Side-chain swaps in a nanobody against a phage integrase SAM-like domain

The target is a phage integrase SAM-like domain-containing protein from Anaerosalibacter massiliensis, possibly one domain of it: MSKVSNINYDDLYFLYENDCKLRNISPITIKGYEFAHKKFKDFAGNNLKCEDITQDLISEYILHLKDNLKPQTVNSYIFKISPVIKYGEEINYKIKKYRDS

The starting binder is a 118-residue nanobody: QVQLQESGGGLVQPGGSLRLSCAASGSDFNADFVGWYRQVPGKERELVATIARDGTTAFADSARGRFTISRGNAKNTVYLQMNNLKPEDTAVYYCWSVGRDPDGINTWGQGTQVTVSS

Here is the predicted structure of the unmutated complex.
């Protein structure tokens, strides 16, 4: 039985943010990630598990953002959550893949 | 004022084992994550293993299957058991605590050297 188990997306983001600080990623860049994360969390809920992040959920989020935001802003938010999700896959948390290209 | 103290590093033969300990000084961790990073000179620190507040663990691919991470009975210790060590595991290992609780420990230790001779 795998010991890797699911955590909340909010906890994954928190881990990623601190990993960025260790890698000396600029505070401005980190702030951008923080804002995009808050937008995604507001949409998906505070208790979203990493395993619940599916292509269908991302598609729904994109449609949600398009209701009120310009295309370039929508793309920016999606581009900023993709690294967090990829980070989770790299450290073996259960996350279903989604297309980011 | 040292908040985290690592111990258990040393010189070991390939295939050997070491157990690293991390002790929080003066308080419990009260952290969302406690874990281990390692750094080879000239390279960035890389995640080795973490344990979340709820006990969920995660490992880098290079450590999975060989390392385990656990909490001690008291809420102020975390252990990294390293088995089947390889020369590429040679690094300084840092204990790391991070969390949202303002009373929690948010820092890392001074590091402990692990050397696997080839």

The site centres on a target helix that presents acidic D10 and D11, hydrophobic F14 and L15, and then N18, D19 and L22. Binder F33 lies against target I7, D11, F14 and L15, while binder R100 pairs with D10 and D11. Binder Y37 hydrogen-bonds to target D19, and CDR2 reaches target S5, I7 and Y93.

Numbering is sequential along each chain and follows no antibody scheme. All structures and changes in binding are computed, not measured. Each round applies script-chosen swaps to the parent sequence, meaning the best design so far.

Round 1. The swaps are T57→E in CDR2 and N106→Q in CDR3. T57 grazes target S5 and Y93, and N106 has no steady partner. Given these swaps, the model expects improved binding, and both are kept. Q106 hydrogen-bonds to the backbone and side chain of target N18 and rests against L22, while E57 only brushes target Y93, K94 and K96. Glutamine's extra reach plausibly helps, though neither swap is tested alone.

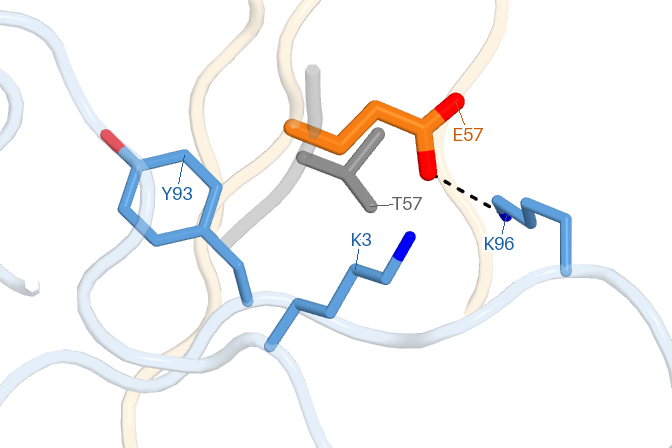
T57→E near target K3, Y93 and K96, with the old side chain gray, the new one orange and target residues blue. Dashes in these pictures mark polar contacts in a single prediction; some don't hold up in repeat predictions, and the text doesn't count them.

Round 2. A58→I changes a CDR2 residue lying against target I91 and Y93, and V98→T a CDR3 residue against target F14. Under this pair, predicted binding is worse. The model cannot place the variant reliably. Isoleucine may be too bulky, or threonine too polar beside an aromatic ring.

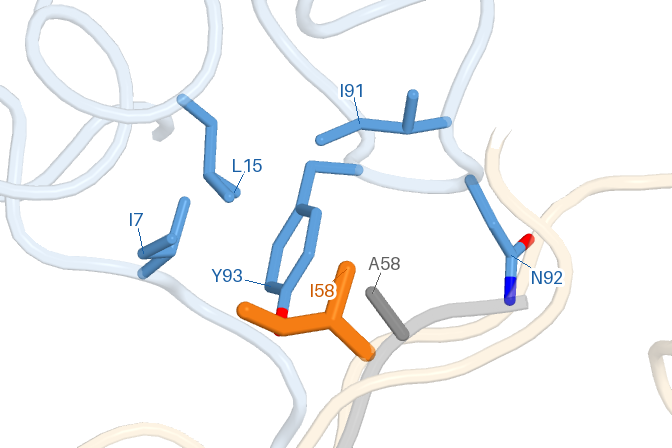
A58→I among target I7, L15, I91, N92 and Y93.

Round 3. F33→Y in CDR1 comes with Q106→D. F33 contacts target D11, F14 and L15, and Q106 bonds to target N18. Next to the parent sequence, this variant is predicted to bind far worse. Its pose is uncertain. Tyrosine may push a hydroxyl into a hydrophobic patch, and the shorter, charged aspartate may fail to reach N18.

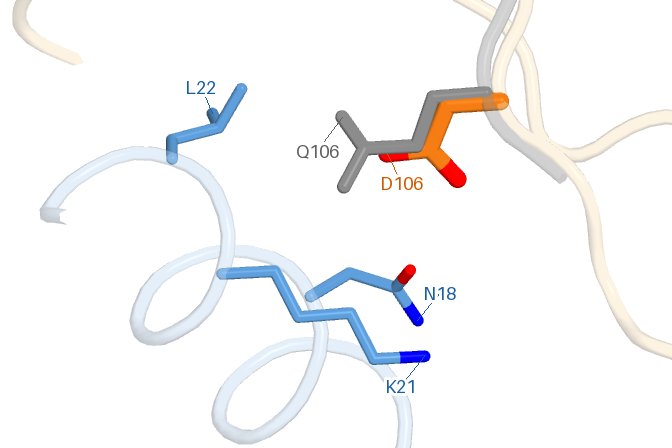
Q106→D laid onto the parent's pose, beside target N18, K21 and L22.

Round 4. R100→K and G104→Y both fall in CDR3. R100 forms salt bridges with target D10 and D11, bonds to the D10 backbone and leans on F14; G104 skims target F14 and N18. With both swaps, the model expects greatly diminished binding. No dependable complex emerges. Lysine keeps the charge but lacks arginine's flat, hydrogen-bonding head, and tyrosine may crowd the loop.

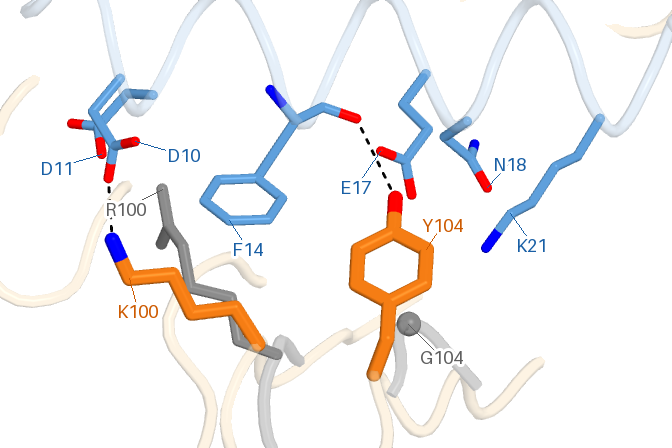
R100→K and G104→Y with target D10, D11, F14, E17, N18 and K21.

Round 5. F33→M replaces the ring that meets target D11, F14 and L15. Under this swap, computed binding is much worse. The pose is unresolved, but the loss belongs to this position alone. Hydrophobicity seems insufficient without phenylalanine's rigid, flat shape.

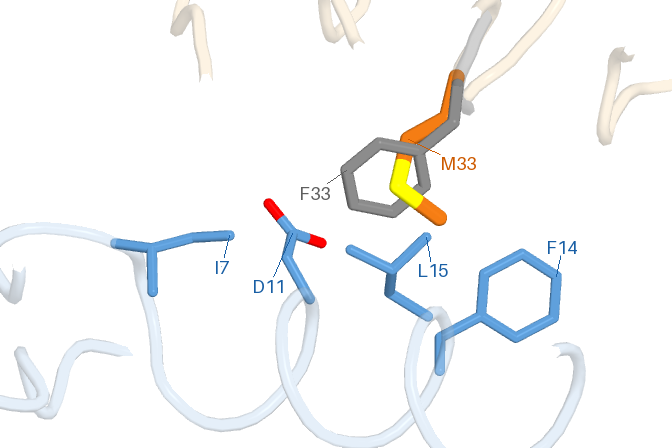
F33→M laid onto the parent's pose, with target I7, D11, F14 and L15.

Round 6. R100→N changes the residue that engages target D10, D11 and F14. Compared with the parent sequence, the variant is modelled to bind far worse. It has no trustworthy placement. Short, neutral asparagine cannot form salt bridges with the aspartates, which likely accounts for much of the loss.

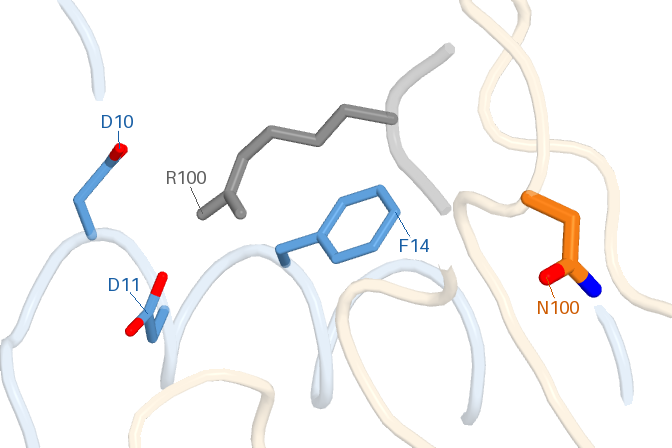
R100→N laid onto the parent's pose, with target D10, D11 and F14.

Round 7. D32→G in CDR1 accompanies D103→E in CDR3. D32 rests on target F14, and D103 has no lasting contact. Given these swaps, expected binding falls sharply. The model settles on no clear pose. Glycine may uncover F14 or loosen CDR1, but its effect cannot be separated from the glutamate's.

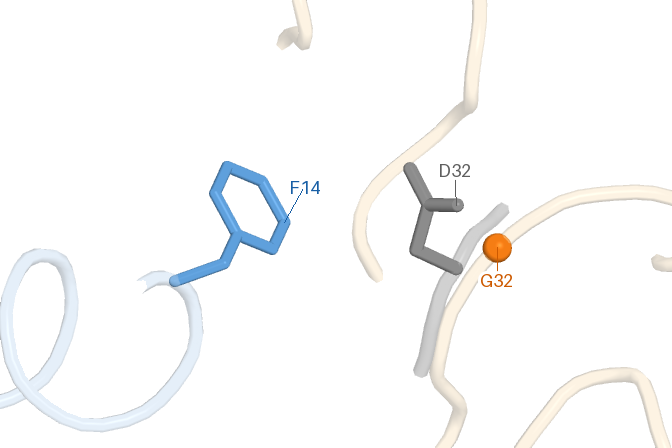
D32→G laid onto the parent's pose, beside target F14.

Round 8. T56→Y and D103→Y put tyrosines into CDR2 and CDR3. T56 lies against target Y93, while D103 has no steady partner. Under the pair, predicted binding is far worse. Without a reliable pose, contacts cannot show which ring is responsible.

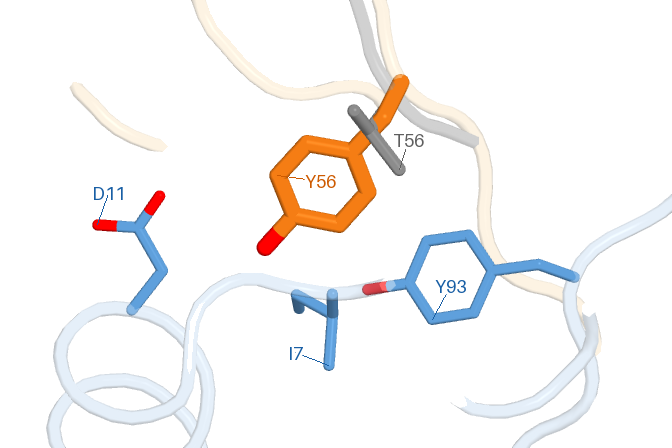
T56→Y laid onto the parent's pose, with target I7, D11 and Y93.

Round 9. R100→Y and Q106→W replace the binder's links to the target's D10–D11 pair and N18, respectively. Next to the parent sequence, this variant binds much worse in the model. Its placement is doubtful. The aromatic rings probably cannot stand in for the charge and hydrogen bonds they displace.

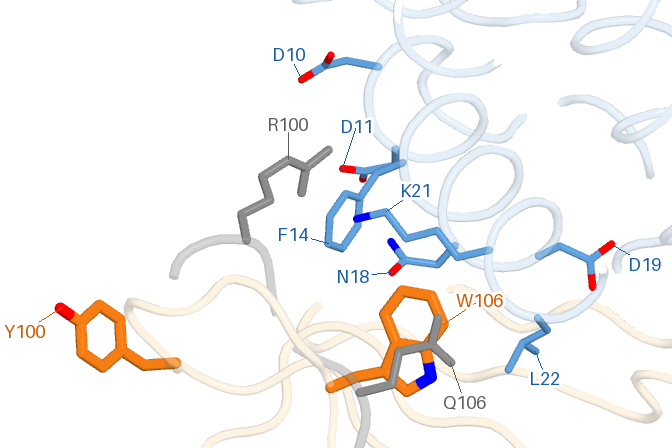
R100→Y and Q106→W laid onto the parent's pose, with target residues including D10, D11, F14, N18 and L22.

Round 10. G99→K adds a long side chain at a CDR3 position that just reaches target F14. Given this swap, the model expects diminished binding. K99 still only grazes F14, and the binder shifts. Binder R100 gains packing against target D10, but binder D32, T56 and D61 lose contacts with target F14, Y93 and N92, respectively. Glycine may permit a loop shape that lysine disturbs.

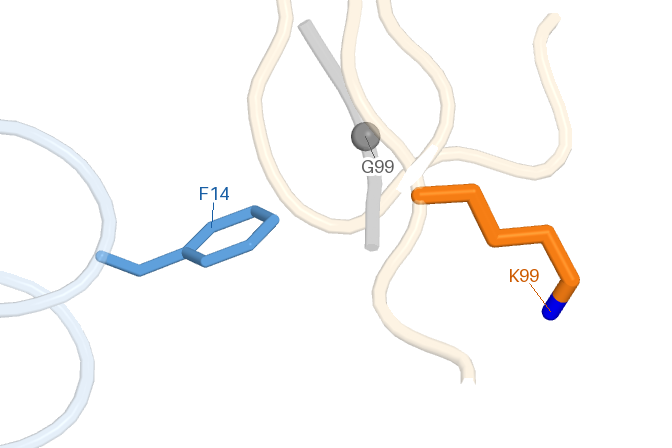
G99→K beside target F14.

Round 11. F33→W enlarges the ring against target D11, F14 and L15, and E57→W replaces a light contact with target Y93, K94 and K96. With both tryptophans, computed binding is far worse. No pose is convincing. A snug fit at position 33 would explain this and the earlier swaps there, though W57 may contribute.

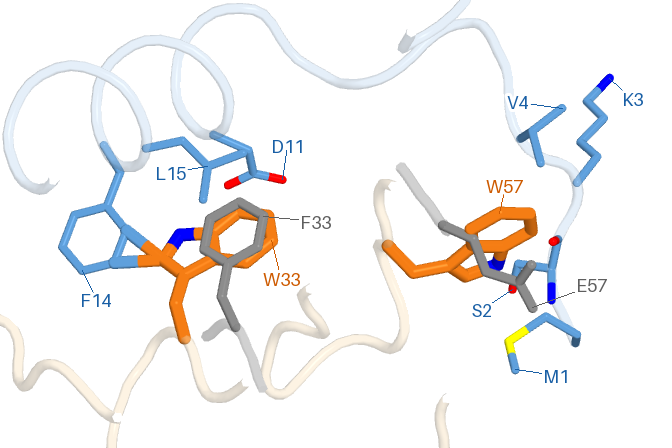
F33→W and E57→W with target M1 to V4, D11, F14 and L15.

Round 12. E57→A trims the side chain near target Y93, K94 and K96, and V98→I lengthens the one on target F14. Against the parent sequence, the variant is predicted to bind far worse. The complex is poorly defined, so crowding at F14 and lost attraction to the lysines both remain guesses.

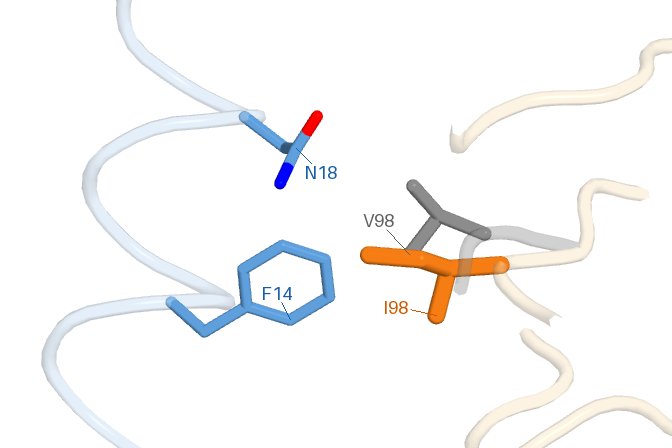
V98→I laid onto the parent's pose, with target F14 and N18.

Round 13. A58→V adds a little bulk against target I91 and Y93. Given this swap, the model expects improved binding, and V58 joins the parent sequence. V58 keeps the contact with I91, though neither it nor binder T56 now rests on Y93. Binder T50 gains contact with target L15, and binder V98 with target N18. Valine seems to seat the binder better; the loss in round 2 could reflect either isoleucine's size or its companion swap.

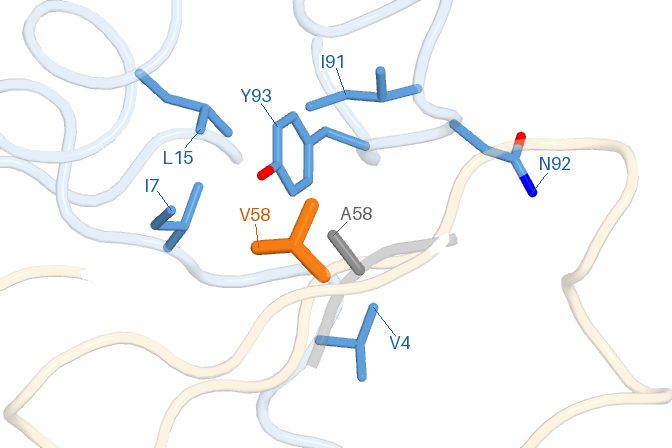
A58→V among target V4, I7, L15, I91, N92 and Y93.

Round 14. G99→K is combined with R100→K. G99 skims target F14, and R100 holds target D10, D11 and F14. Under these swaps, predicted binding is far worse. K100 retains the salt bridges and F14 contact but loses the bond to the D10 backbone, while K99 merely brushes F14. Binder D32 leaves F14, and binder Q106 loses its bond to the target N18 backbone. Charge alone appears insufficient at position 100, although G99→K carried its own cost in round 10.

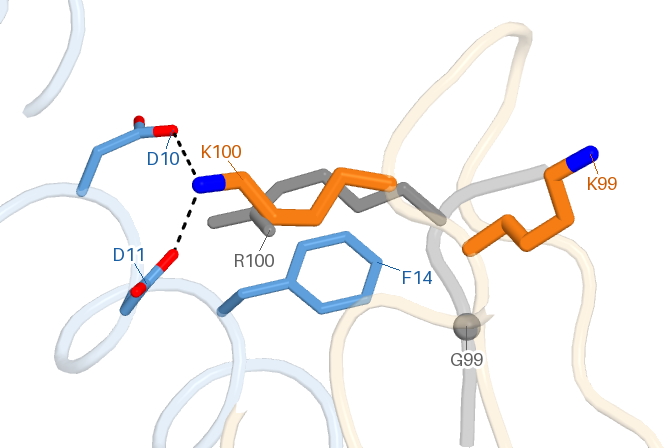
G99→K and R100→K with target D10, D11 and F14.

Round 15. F59→G removes a CDR2 ring lying on target V4, and D103→Y adds one where there is no stable contact. Next to the parent sequence, this variant is predicted to bind better, and both swaps are kept. The pose shifts, with Y103 lying against target F14 and E17 and hydrogen-bonding to E17. G59 lightly touches target E90, I91, N92 and I95. Tyrosine plausibly extends the cover over F14, and glycine may let the binder resettle, but neither is isolated. In hindsight, T56→Y looks the likelier problem in round 8, although the parent sequence differed.

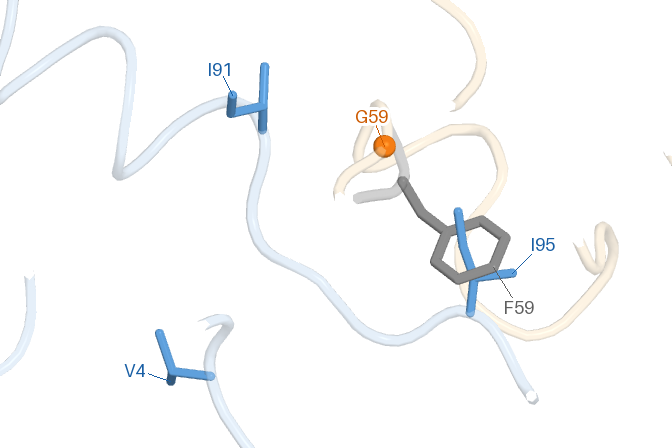
F59→G with target V4, I91 and I95.

Round 16. R100→H changes the partner of target D10, D11 and F14, and G104→Q a residue skimming target F14, N18 and K21. Given both, the model expects greatly diminished binding. H100 makes no lasting contact, and Q104 only grazes F14. The binder moves, its Y37 trading target D19 for N18 and its F33 leaving target I7. Histidine is probably too short and too weakly charged to hold the aspartates, though losing the glycine may also matter.

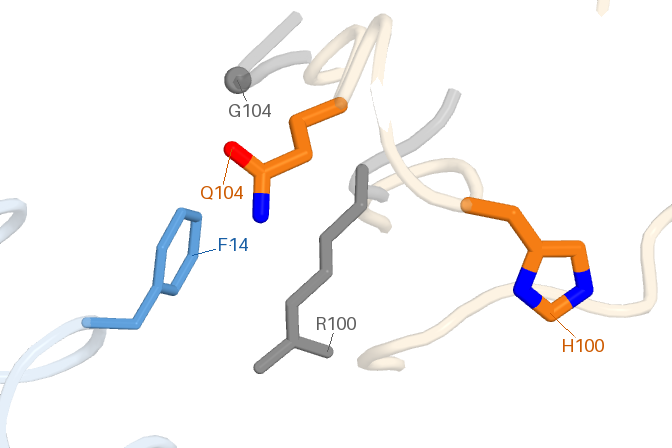
R100→H and G104→Q near target F14, with the old binder laid onto the new pose.

Round 17. V98→Y and G99→V enlarge neighbours that respectively rest on and brush target F14. Under this pair, computed binding is much worse. Y98 hardly reaches F14, and V99 has no steady contact. As the pose shifts, binder D32, F33 and Y37 lose target F14, I7 and D19, respectively. This stretch of CDR3 seems to have little room for bulk.

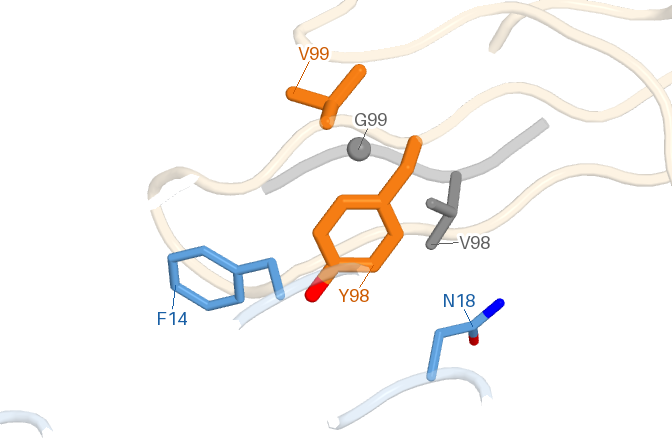
V98→Y and G99→V with target F14 and N18.

The best design comes from round 15 and carries T57→E, A58→V, F59→G, D103→Y and N106→Q. It is predicted to bind far better than the start, with a confidently modelled interface.

Its sequence is: QVQLQESGGGLVQPGGSLRLSCAASGSDFNADFVGWYRQVPGKERELVATIARDGTEVGADSARGRFTISRGNAKNTVYLQMNNLKPEDTAVYYCWSVGRDPYGIQTWGQGTQVTVSS

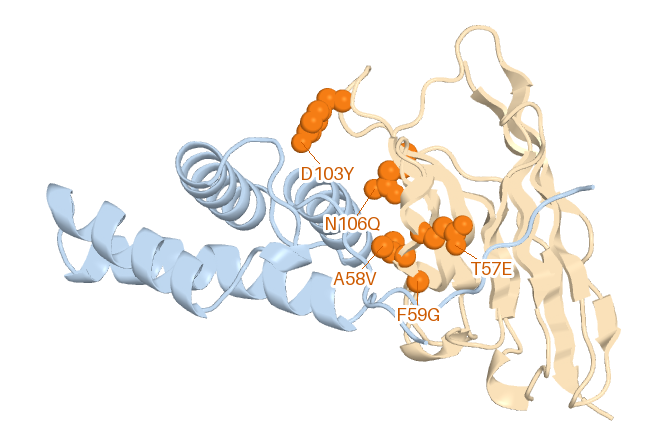
The final complex, with the target pale blue, the binder pale orange and side chains that differ from the start as orange spheres.

The predictions favor a binder that surrounds target F14 and L15 and makes polar contacts on either side. The clearest preferences, each backed by a single swap, are phenylalanine at binder position 33 for that hydrophobic patch, arginine at 100 for target D10 and D11, glycine at 99, and valine at 58 against target I91. Paired swaps support, less directly, glutamine at 106 for target N18 and tyrosine at 103 for target F14 and E17, alongside binder E57 and G59. Binder Y37, W96 and W108 meet target D19, L15 and L22, respectively, but no round tests them.

The predictions disfavor replacing binder F33 or R100, even with similar residues. Every variant that adds bulk at 56, 98, 99 or 104, or removes the D32 side chain, also fares worse, though mostly alongside another swap.